Antibody substitutions at a lysine-centered loop surface, step by step

How can an antibody hold a surface built mostly of loops, where a lysine stands among glycines, prolines and histidines? The lysine's positive charge invites acidic or polar partners, the nonpolar patches invite greasy side chains, and the glycines offer little beyond their backbone. The target is tRNA-(guanine-N1)-methyltransferase from Actinomycetes, possibly one domain of it. No binding measurements enter this document: structures and outcomes alike are computed.

Target: MSGGVSIDIGRVDEIPVGEGRTFAIDGTQIAVFRLRDDSLRAVDAVCPHKGGPLADGLADARVIVCPLHNHTFDLCTGTEVSGAQMSVRSYPVEAVDGTIRVTL

Starting antibody, VH and VL: VH: DVHLQESGPGLVKPSQSLSLTCYVTGYSINIHVAWTWIRQFPGNKLEWMGYIFFSGFTNYNPSLKNRISITRDTSKNQFFLKLNSVTAEDTASYYCAALIFEDDEDLDYWGQGTTLTVSS VL: QIVLTQSPAIMSASPGEKVTLTCSASSTIRFNDLYWYQQKPGSSPKLWIYSTSNLASGVPARFSGSGSGTSYSLTISSLEAEDGASYFCHQNNTPPWTFGGGTKLEIK

Backbone model:
């Protein structure tokens, strides 16, 4: 188990299915995505390329596509998939009684 | 054609807040545009202050963290800057800008700027 | 944050001369996302060159940009009187976005 700090950051129903939303936690901005199977994914909200808003991008079960220049990141590893040496942090996230819980 | 115009008070006392409005015409706010505030100090140094996207997502220069707020009103096609606890060091010309990012070209549009003086 | 250094602050040249302005970055700028702005007194900065080497709309062909990594330049192949202005380099690849201190180009 991770030794990180778990924080409740909002309600799952704030996020439409298939979309993402940005949450600010202790000076860190985290994008949380609600996938079609109701699972959650969480990554850094700020694209390392030009600061694009990742929560506004297109996500599926595996990846998030930044809306500015289509840089694509694996939601589990945070690694950019086309080989452009950049990454975002990926965070453990779960729904607990309708509340989003993220581990920093 | 896209036009941006800043509006604000011109003079603000130390420790107060400054508030500016950017009026946008000829373009509707959309997801590919960073609606941006930039200031230019006496001596011509430029500083990026922050931006807001259509979704409400913001990112700020860390040097201004906790003092800066950028908001927008999509129904009025306007976006706003608020800077709290100002000092004489905040005296500058303030520009709003629409920074448009495309795969093979970038476009930006800047307002004419408005000078904001912080003086007792 | 990436610090952009432009030196000297003021440069003078005569019409017809080749002029090169330089911009040095404190760390590598990914994808060569280095931009140049031109500013004349009383006006806002104008995008002049984007992504290192692409001329903005309306920019004369005598302008060119080059560079990679931490070293970038703007070149005017044959200076014209209308080119007198301040030129700023800018990076918007890695937040916080930053500008160089500018070089004022004066026409003799």
């Amino acid at each position: 188990m991770s030794g990180g700090v778990s924080i409740d950051i909002g309600r799952v129903d704030e996020i439409p299915v298939g979309e993402g939303r940005t949450f600010a936690i202790d000076g860190t901005q985290i994008a949380v995505f609600r996938l079609r199977d109701d699972s959650l994914r969480a990554v850094d909200a700020v694209c390392p390329h030009k600061g694009g808003p990742l929560a506004d991008g297109l996500a599926d079960a595996r990846v998030i596509v930044c809306p500015l220049h289509n840089h694509t990141f694996d939601l589990c590893t945070g690694t950019e998939v086309s080989g452009a040496q950049m990454s975002v942090r990926s965070y453990p996230v779960e729904a607990v009684d309708g509340t989003i819980r993220v581990t920093l | 054609d896209v036009h941006l115009q800043e509006s604000g008070p011109g003079l603000v006392k130390p420790s107060q807040s400054l508030s500016l409005t950017c009026y946008v015409t000829g373009y509707s706010i959309n997801i590919h545009v960073a609606w941006t505030w930039i200031r230019q100090f006496p001596g011509n140094k430029l500083e990026w202050m922050g931006y807001i996207f259509f979704s409400g997502f913001t990112n700020y220069n860390p040097s201004l963290k906790n003092r800066i707020s950028i908001t927008r009103d999509t129904s009025k096609n306007q976006f706003f800057l608020k800077l709290n606890s100002v000092t004489a060091e905040d005296t500058a010309s303030y520009y709003c800008a629409a920074l448009i990012f495309e795969d093979d070209e970038d476009l930006d549009y800047w307002g004419q700027g408005t000078t904001l003086t912080v003086s007792s | 944050q990436i610090v952009l250094t432009q030196s000297p602050a003021i440069m003078s040249a005569s019409p017809g001369e080749k002029v090169t302005l330089t911009c040095s970055a404190s760390s590598t700028i990914r994808f060569n996302d280095l931009y140049w702005y031109q500013q004349k007194p009383g006006s806002s900065p104008k995008l002049w060159i984007y992504s290192t080497s692409n001329l903005a709309s309306g920019v004369p062909a005598r302008f060119s940009g080059s560079g990679s990594g931490t070293s970038y330049s703007l070149t005017i192949s044959s200076l014209e009187a209308e080119d007198g202005a301040s030129y700023f380099c800018h990076q918007n690849n890695t937040p916080p976005w930053t500008f160089g201190g500018g070089t004022k180009l004066e026409i003799k």

Numbering is sequential along each chain. H: and L: mark the antibody's heavy and light chains; target residues carry no prefix. CDRs are the antibody's binding loops.

In the modelled starting complex, K50 is the hub. H:D106 and L:D33 form salt bridges with it, L:Y35 and L:N92 H-bond to it, and L:N93 pairs with it backbone to backbone. Around this hub, H:F53, H:F57, H:F101 and L:F31 supply aromatic packing. Each step makes two substitutions in the baseline, the best design so far.

Step 1. What happens when L:F31->M in CDR-L1 joins L:W97->Y in CDR-L3?
Prediction: the pair is far inferior by the score, and the starting design remains the baseline. There, L:F31 packs on H49, H71, A84 and M86, while L:W97 only grazes K50. The variant has no reliable modelled placement, so its new contacts are unknown. Methionine lacks the aromatic ring that phenylalanine offers the two histidines, which may be part of the cost.

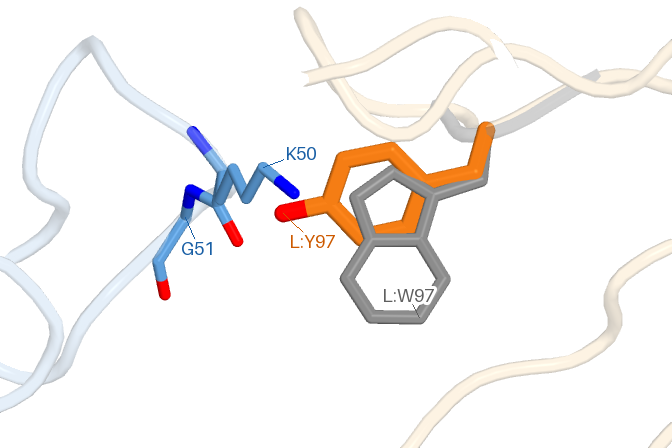
L:W97->Y near K50 and G51, with the variant laid onto the earlier design's pose; the old side chain is gray, the new one orange and the target blue. Here and below, any dashes link polar atoms that lie close in one sampled model; the description keeps to bonds found in a majority of the models.

Step 2. What if L:W97->Y is instead paired with H:I31->T in CDR-H1?
Prediction: binding is much weaker, so the baseline stands. H:I31 touches L68 only lightly, and L:W97 has the same slight contact with K50 as before. Threonine is more polar than isoleucine and probably suits L68 less, but such small contacts do not explain so large a loss. The variant's own pose is uncertain.

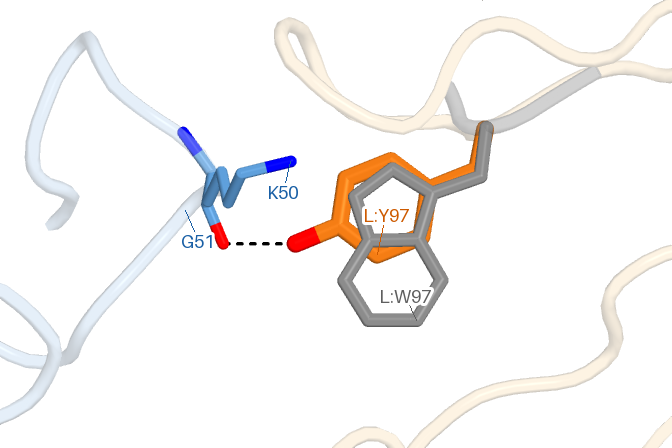
L:W97->Y, with target residues K50 and G51.

Step 3. Can H:F53->I in CDR-H2 and H:D106->E in CDR-H3 be made together?
Prediction: the pair is strongly disfavored by the calculation; the baseline is kept. H:F53 packs on P53 and L68, and H:D106 forms a salt bridge with K50. Isoleucine is still nonpolar but smaller and without a ring, so weaker packing is a reasonable inference. Glutamate keeps the negative charge, yet the pair still fails. No dependable pose shows where either new side chain goes.

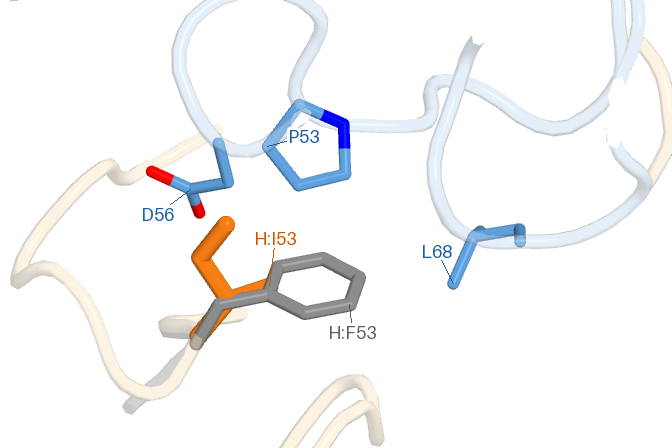
H:F53->I beside P53, D56 and L68, with the variant laid onto the earlier design's pose.

Step 4. How does the light chain fare with L:D33->N in CDR-L1 and L:N93->S in CDR-L3?
Prediction: these substitutions greatly impair binding, and neither is carried forward. L:D33 H-bonds to H49 and forms a salt bridge with K50; L:N93 meets K50 through its backbone. Asparagine is neutral, so the likely loss is charge pairing with the lysine. Serine also has a backbone to offer, which leaves its share of the effect unclear, as does the lack of a trustworthy variant pose.

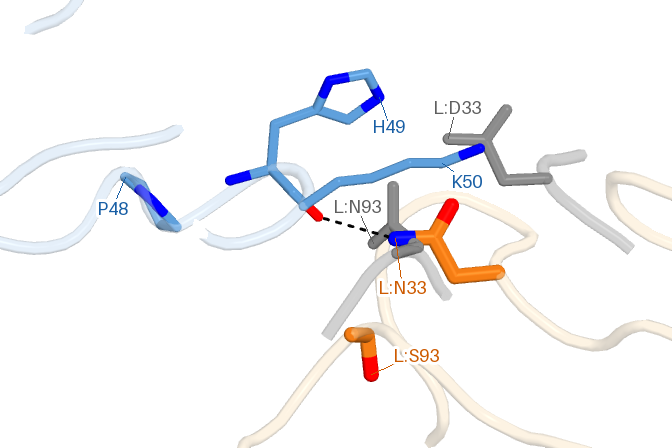
L:D33->N and L:N93->S, with P48, H49 and K50.

Step 5. What follows from H:S55->N in CDR-H2 with L:W97->F in CDR-L3?
Prediction: binding is weaker, plainly though not drastically, and the baseline does not change. H:S55 H-bonds to D56, and L:W97 grazes K50. Asparagine is bulkier than serine but can also H-bond, so the starting contacts do not settle why the pair loses. The model cannot place the new side chains with confidence.

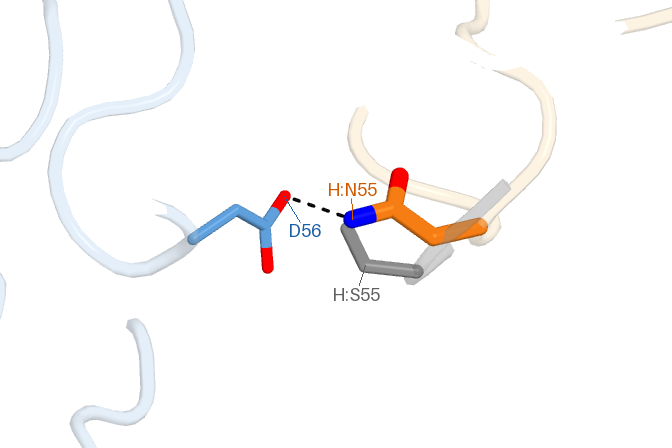
H:S55->N, with D56.

Step 6. Do L:N92->L and L:N93->D, neighbors in CDR-L3, suit the lysine?
Prediction: the double substitution is inferior by a large margin, and the baseline survives. L:N92 H-bonds to K50, and L:N93 pairs with it through the backbone. Leucine's side chain cannot H-bond, a probable source of loss. Aspartate brings a charge opposite to lysine's, but that does not rescue the pair. The resulting contacts cannot be read from an uncertain pose.

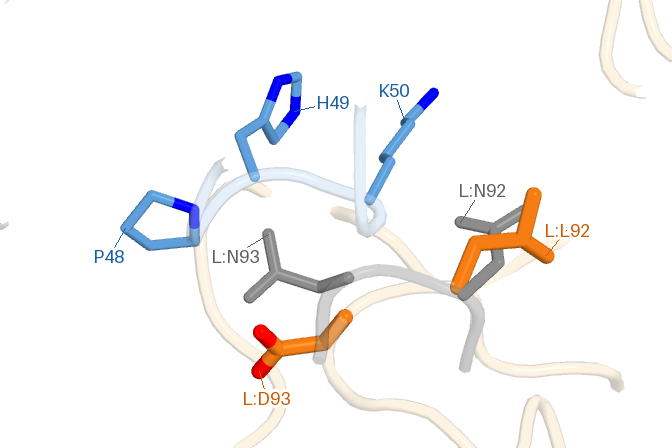
L:N92->L and L:N93->D, with P48, H49 and K50.

Step 7. What if CDR-H3 takes H:F101->E and H:E102->D?
Prediction: the pair is disfavored by a plain margin, so the baseline is retained. H:F101 packs on K50, L68 and H69; H:E102 makes slight contact with H69. Glutamate could attract K50, but its charge is a poor match for nonpolar L68, which may explain part of the loss. H:E102->D keeps the charge on a shorter side chain. Neither new position is modelled securely.

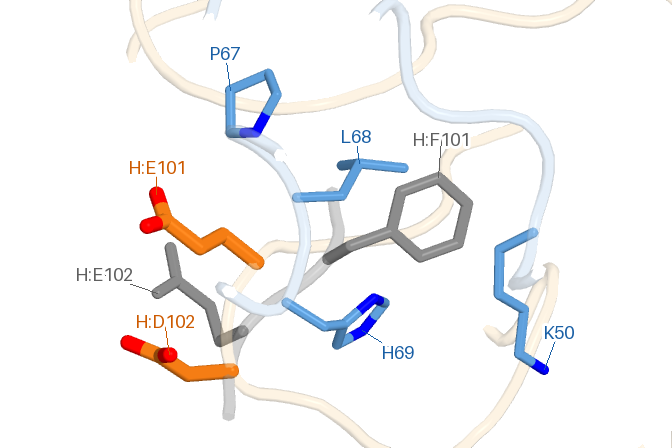
H:F101->E and H:E102->D, with K50, P67, L68 and H69.

Step 8. How does the site respond to L:D33->G in CDR-L1 and L:N92->K in CDR-L3?
Prediction: binding is severely weakened, and the baseline is unchanged. The baseline's L:D33 bonds to H49 and K50, while L:N92 H-bonds to K50. The pair removes a negative charge and adds a positive one near a lysine, so charge repulsion is a natural inference. Without a firm pose, the two effects cannot be separated.

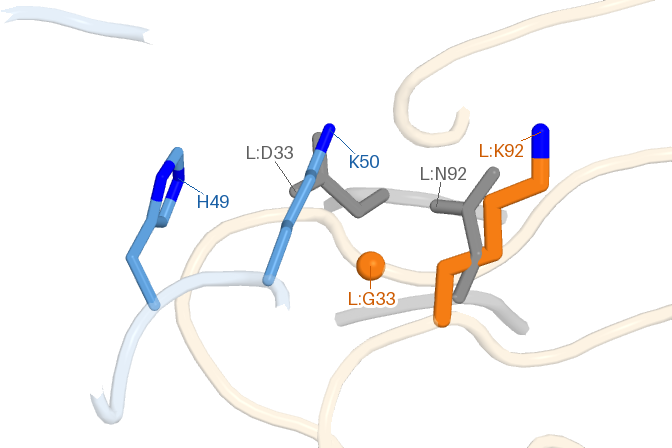
L:D33->G and L:N92->K, with H49 and K50.

Step 9. Can H:E102->G in CDR-H3 be combined with L:F31->P in CDR-L1?
Prediction: the calculation puts this pair far below the baseline, which remains in place. H:E102 has only a light contact with H69, whereas L:F31 packs on H49, H71, A84 and M86. Proline, like the methionine of step 1, has no aromatic ring, a shared feature that may matter. Both tests included a second substitution, and this variant's contacts are also unresolved.

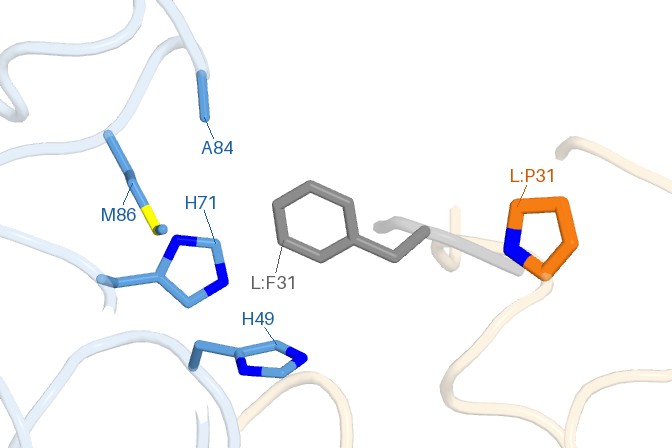
L:F31->P beside H49, H71, A84 and M86, with the variant laid onto the earlier design's pose.

Step 10. What do H:F53->R in CDR-H2 and H:D103->T in CDR-H3 do?
Prediction: they impair binding heavily, and the baseline holds. H:F53 packs on P53 and L68; H:D103 has no lasting target contact. Arginine's charge is ill matched to those nonpolar partners, a likely contributor. The effect of H:D103->T cannot be judged separately, and the new arrangement is not clearly defined.

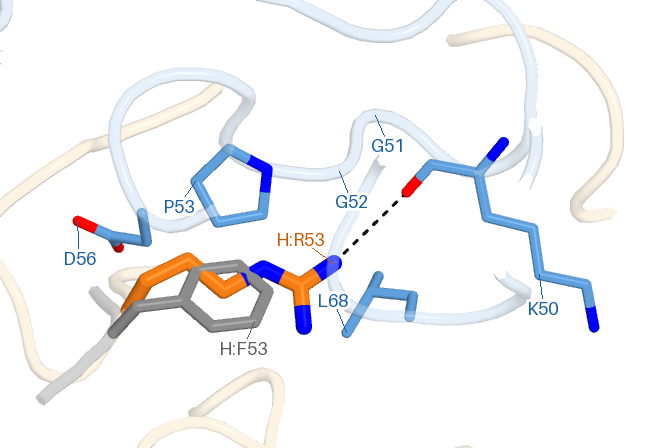
H:F53->R, with K50, G51, G52, P53, D56 and L68.

Step 11. What if H:F101->L and H:D106->W share CDR-H3?
Prediction: the result is inferior by the score, by a plain margin, and the baseline persists. H:F101 packs on K50, L68 and H69, and H:D106 forms a salt bridge with K50. Leucine stays nonpolar, but neutral tryptophan cannot form that salt bridge, which plausibly costs binding. The variant's actual contacts remain unknown.

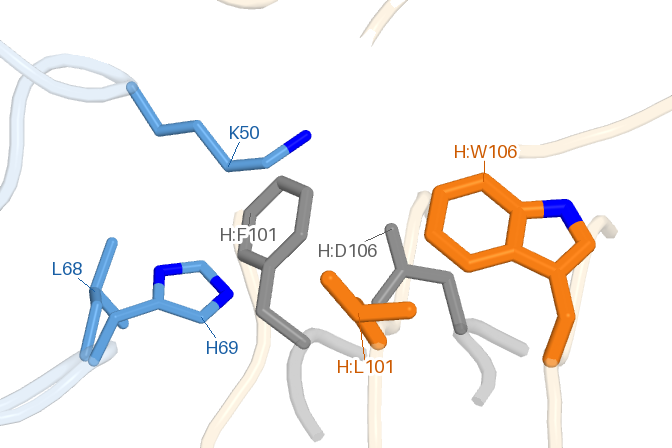
H:F101->L and H:D106->W, with K50, L68 and H69.

Step 12. What happens with H:F57->M in CDR-H2 and L:W97->F in CDR-L3?
Prediction: the pair strengthens binding by a plain margin, and both substitutions enter the baseline. H:F57 packs on T22, Q29, A45, V46 and P53; H:M57 keeps the last three. L:F97 packs on K50, which L:W97 only grazed. H:Y51 gains an H-bond to the backbone of K50, and H:D106 one to H69. L:R30 exchanges the backbone of P48 for that of A84, while L:Y35 loses its H-bond to K50. Methionine's nonpolar character probably helps it keep its contacts. L:W97->F also appeared in the losing step 5, so it is no assured gain by itself.

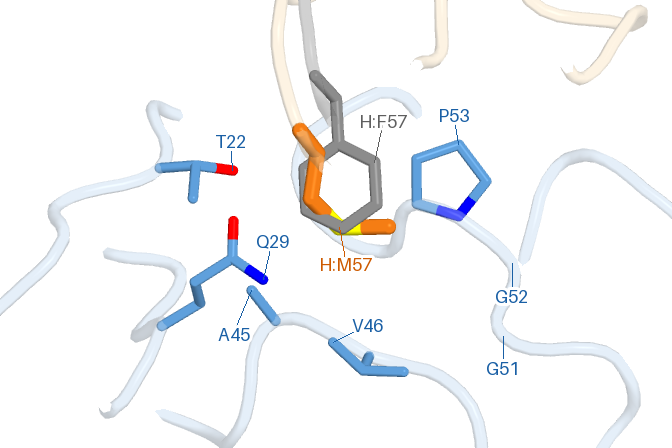
H:F57->M, with T22, Q29, A45, V46, G51, G52 and P53.

Step 13. Starting from that baseline, what do H:I29->S in CDR-H1 and L:P95->I in CDR-L3 bring?
Prediction: the new pair is superior by a large margin and joins the baseline. Residue H:29 has no steady target contact before or after. L:P95 packs on K50 and G51; L:I95 keeps K50 but releases G51. H:D106 now also packs on H69, and L:D33 on K50. Isoleucine is nonpolar like proline, consistent with retained packing, but these modest changes do not explain the size of the gain.

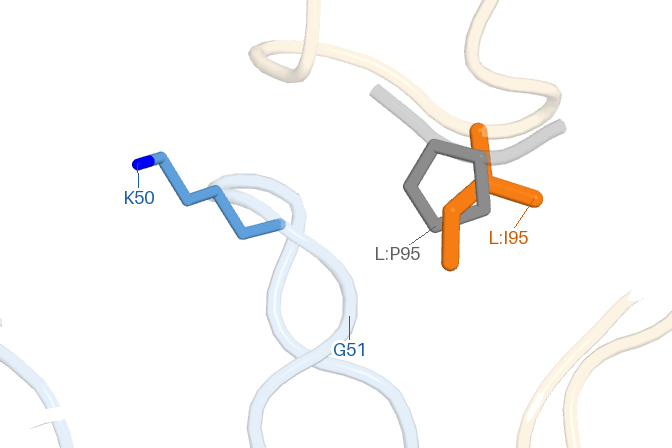
L:P95->I, with K50 and G51.

Step 14. Can this baseline accept H:F53->N in CDR-H2 and L:R30->W in CDR-L1?
Prediction: binding is far weaker, so both are dropped. H:F53 packs on P53 and L68, but H:N53 merely brushes G51 and P53. L:R30 H-bonds to the backbone of A84 and Q85 and packs on M86; L:W30 packs only on Q85. H:F54 gains packing on P53 and L68, but H:N59 loses its H-bond to the backbone of G51, H:F101 its packing on H69 and H:D106 its packing on K50. Asparagine's smaller, polar side chain probably serves the nonpolar patch poorly.

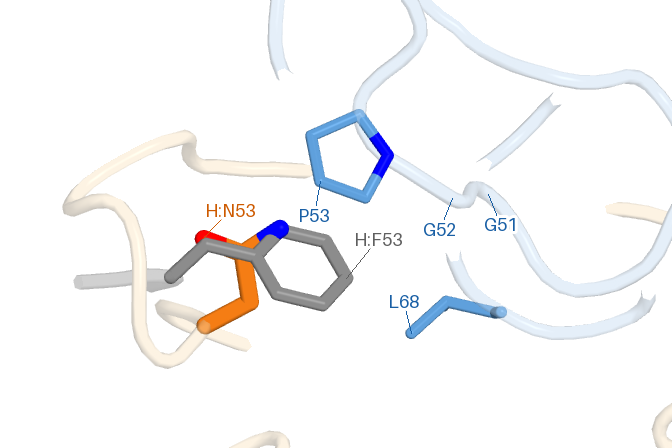
H:F53->N, with G51, G52, P53 and L68.

Step 15. What if L:Y35->N in CDR-L1 accompanies L:N92->L in CDR-L3?
Prediction: the calculation strongly disfavors the pair, and the step 13 design stays the baseline. L:Y35 only skims K50, and L:N35 has no steady contact. L:N92 gives up its H-bond to K50; L:L92 packs there and pairs backbone to backbone. H:I31 gains packing on P67, but L:R30 loses the backbone of A84, L:N93 its backbone pairing and L:I95 its packing on K50. As in step 6, leucine's inability to H-bond through its side chain may contribute.

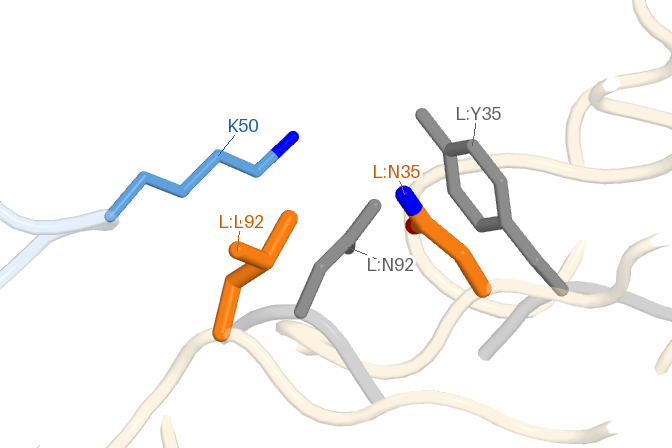
L:Y35->N and L:N92->L, with K50.

Step 16. How do H:M57->I in CDR-H2 and H:F101->M in CDR-H3 compare with the baseline?
Prediction: they are inferior by a wide margin and are not adopted. H:M57 packs on A45, V46 and P53; H:I57 packs on T22 and P53. H:M101 keeps K50 and L68 but loses H69. H:H32 gains packing on P67 and L68, and H:D103 a backbone pairing with L68. Against this, H:F53 loses L68, and H:D106 loses both its packing and its salt bridge with K50. That lost charge pairing is a likely part of the penalty.

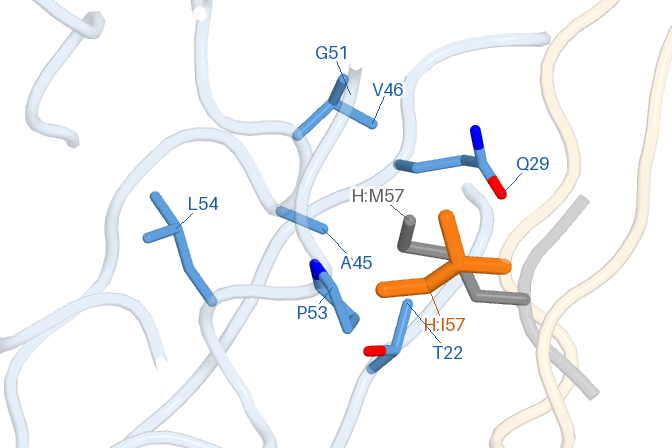
H:M57->I, with T22, Q29, A45, V46, G51, P53 and L54.

The best design overall is the one from step 13, carrying H:F57->M, L:W97->F, H:I29->S and L:P95->I. Its predicted binding is far stronger than the starting antibody's.

Final antibody, VH and VL: VH: DVHLQESGPGLVKPSQSLSLTCYVTGYSSNIHVAWTWIRQFPGNKLEWMGYIFFSGMTNYNPSLKNRISITRDTSKNQFFLKLNSVTAEDTASYYCAALIFEDDEDLDYWGQGTTLTVSS VL: QIVLTQSPAIMSASPGEKVTLTCSASSTIRFNDLYWYQQKPGSSPKLWIYSTSNLASGVPARFSGSGSGTSYSLTISSLEAEDGASYFCHQNNTIPFTFGGGTKLEIK

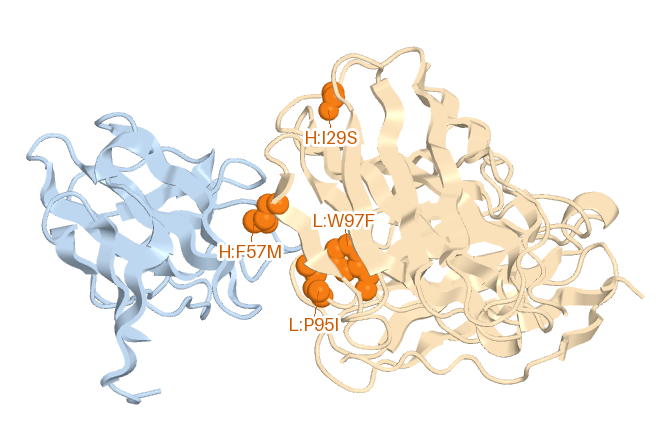
The whole final complex, with the target pale blue, the antibody pale orange and the side chains that differ from the start shown as orange spheres.

What does this target want from a binder? The predictions favor acids facing K50: aspartate at L:33 and H:106. Neutral replacements appear only in losing pairs, and so does glutamate at H:106, so charge alone may not suffice. At L:92 they favor asparagine, which H-bonds to K50; leucine and lysine both lose in company.

Around that hub, the predictions favor phenylalanine at H:53 against P53 and L68, at H:101 against K50, L68 and H69, and at L:31 against H49, H71 and M86. Every replacement tried there loses, though always beside a second substitution. At H:57, methionine against A45, V46 and P53 belongs to the best design. Arginine at L:30, reaching the backbone of A84 and Q85, also looks worth keeping.

Phenylalanine at L:97 and isoleucine at L:95 both pack on K50 in the best design, but their separate contributions are unknown, as is that of serine at H:29. The predictions advise against adding positive charge beside K50, placing polar or charged side chains against P53 and L68, and giving up the acids that face the lysine.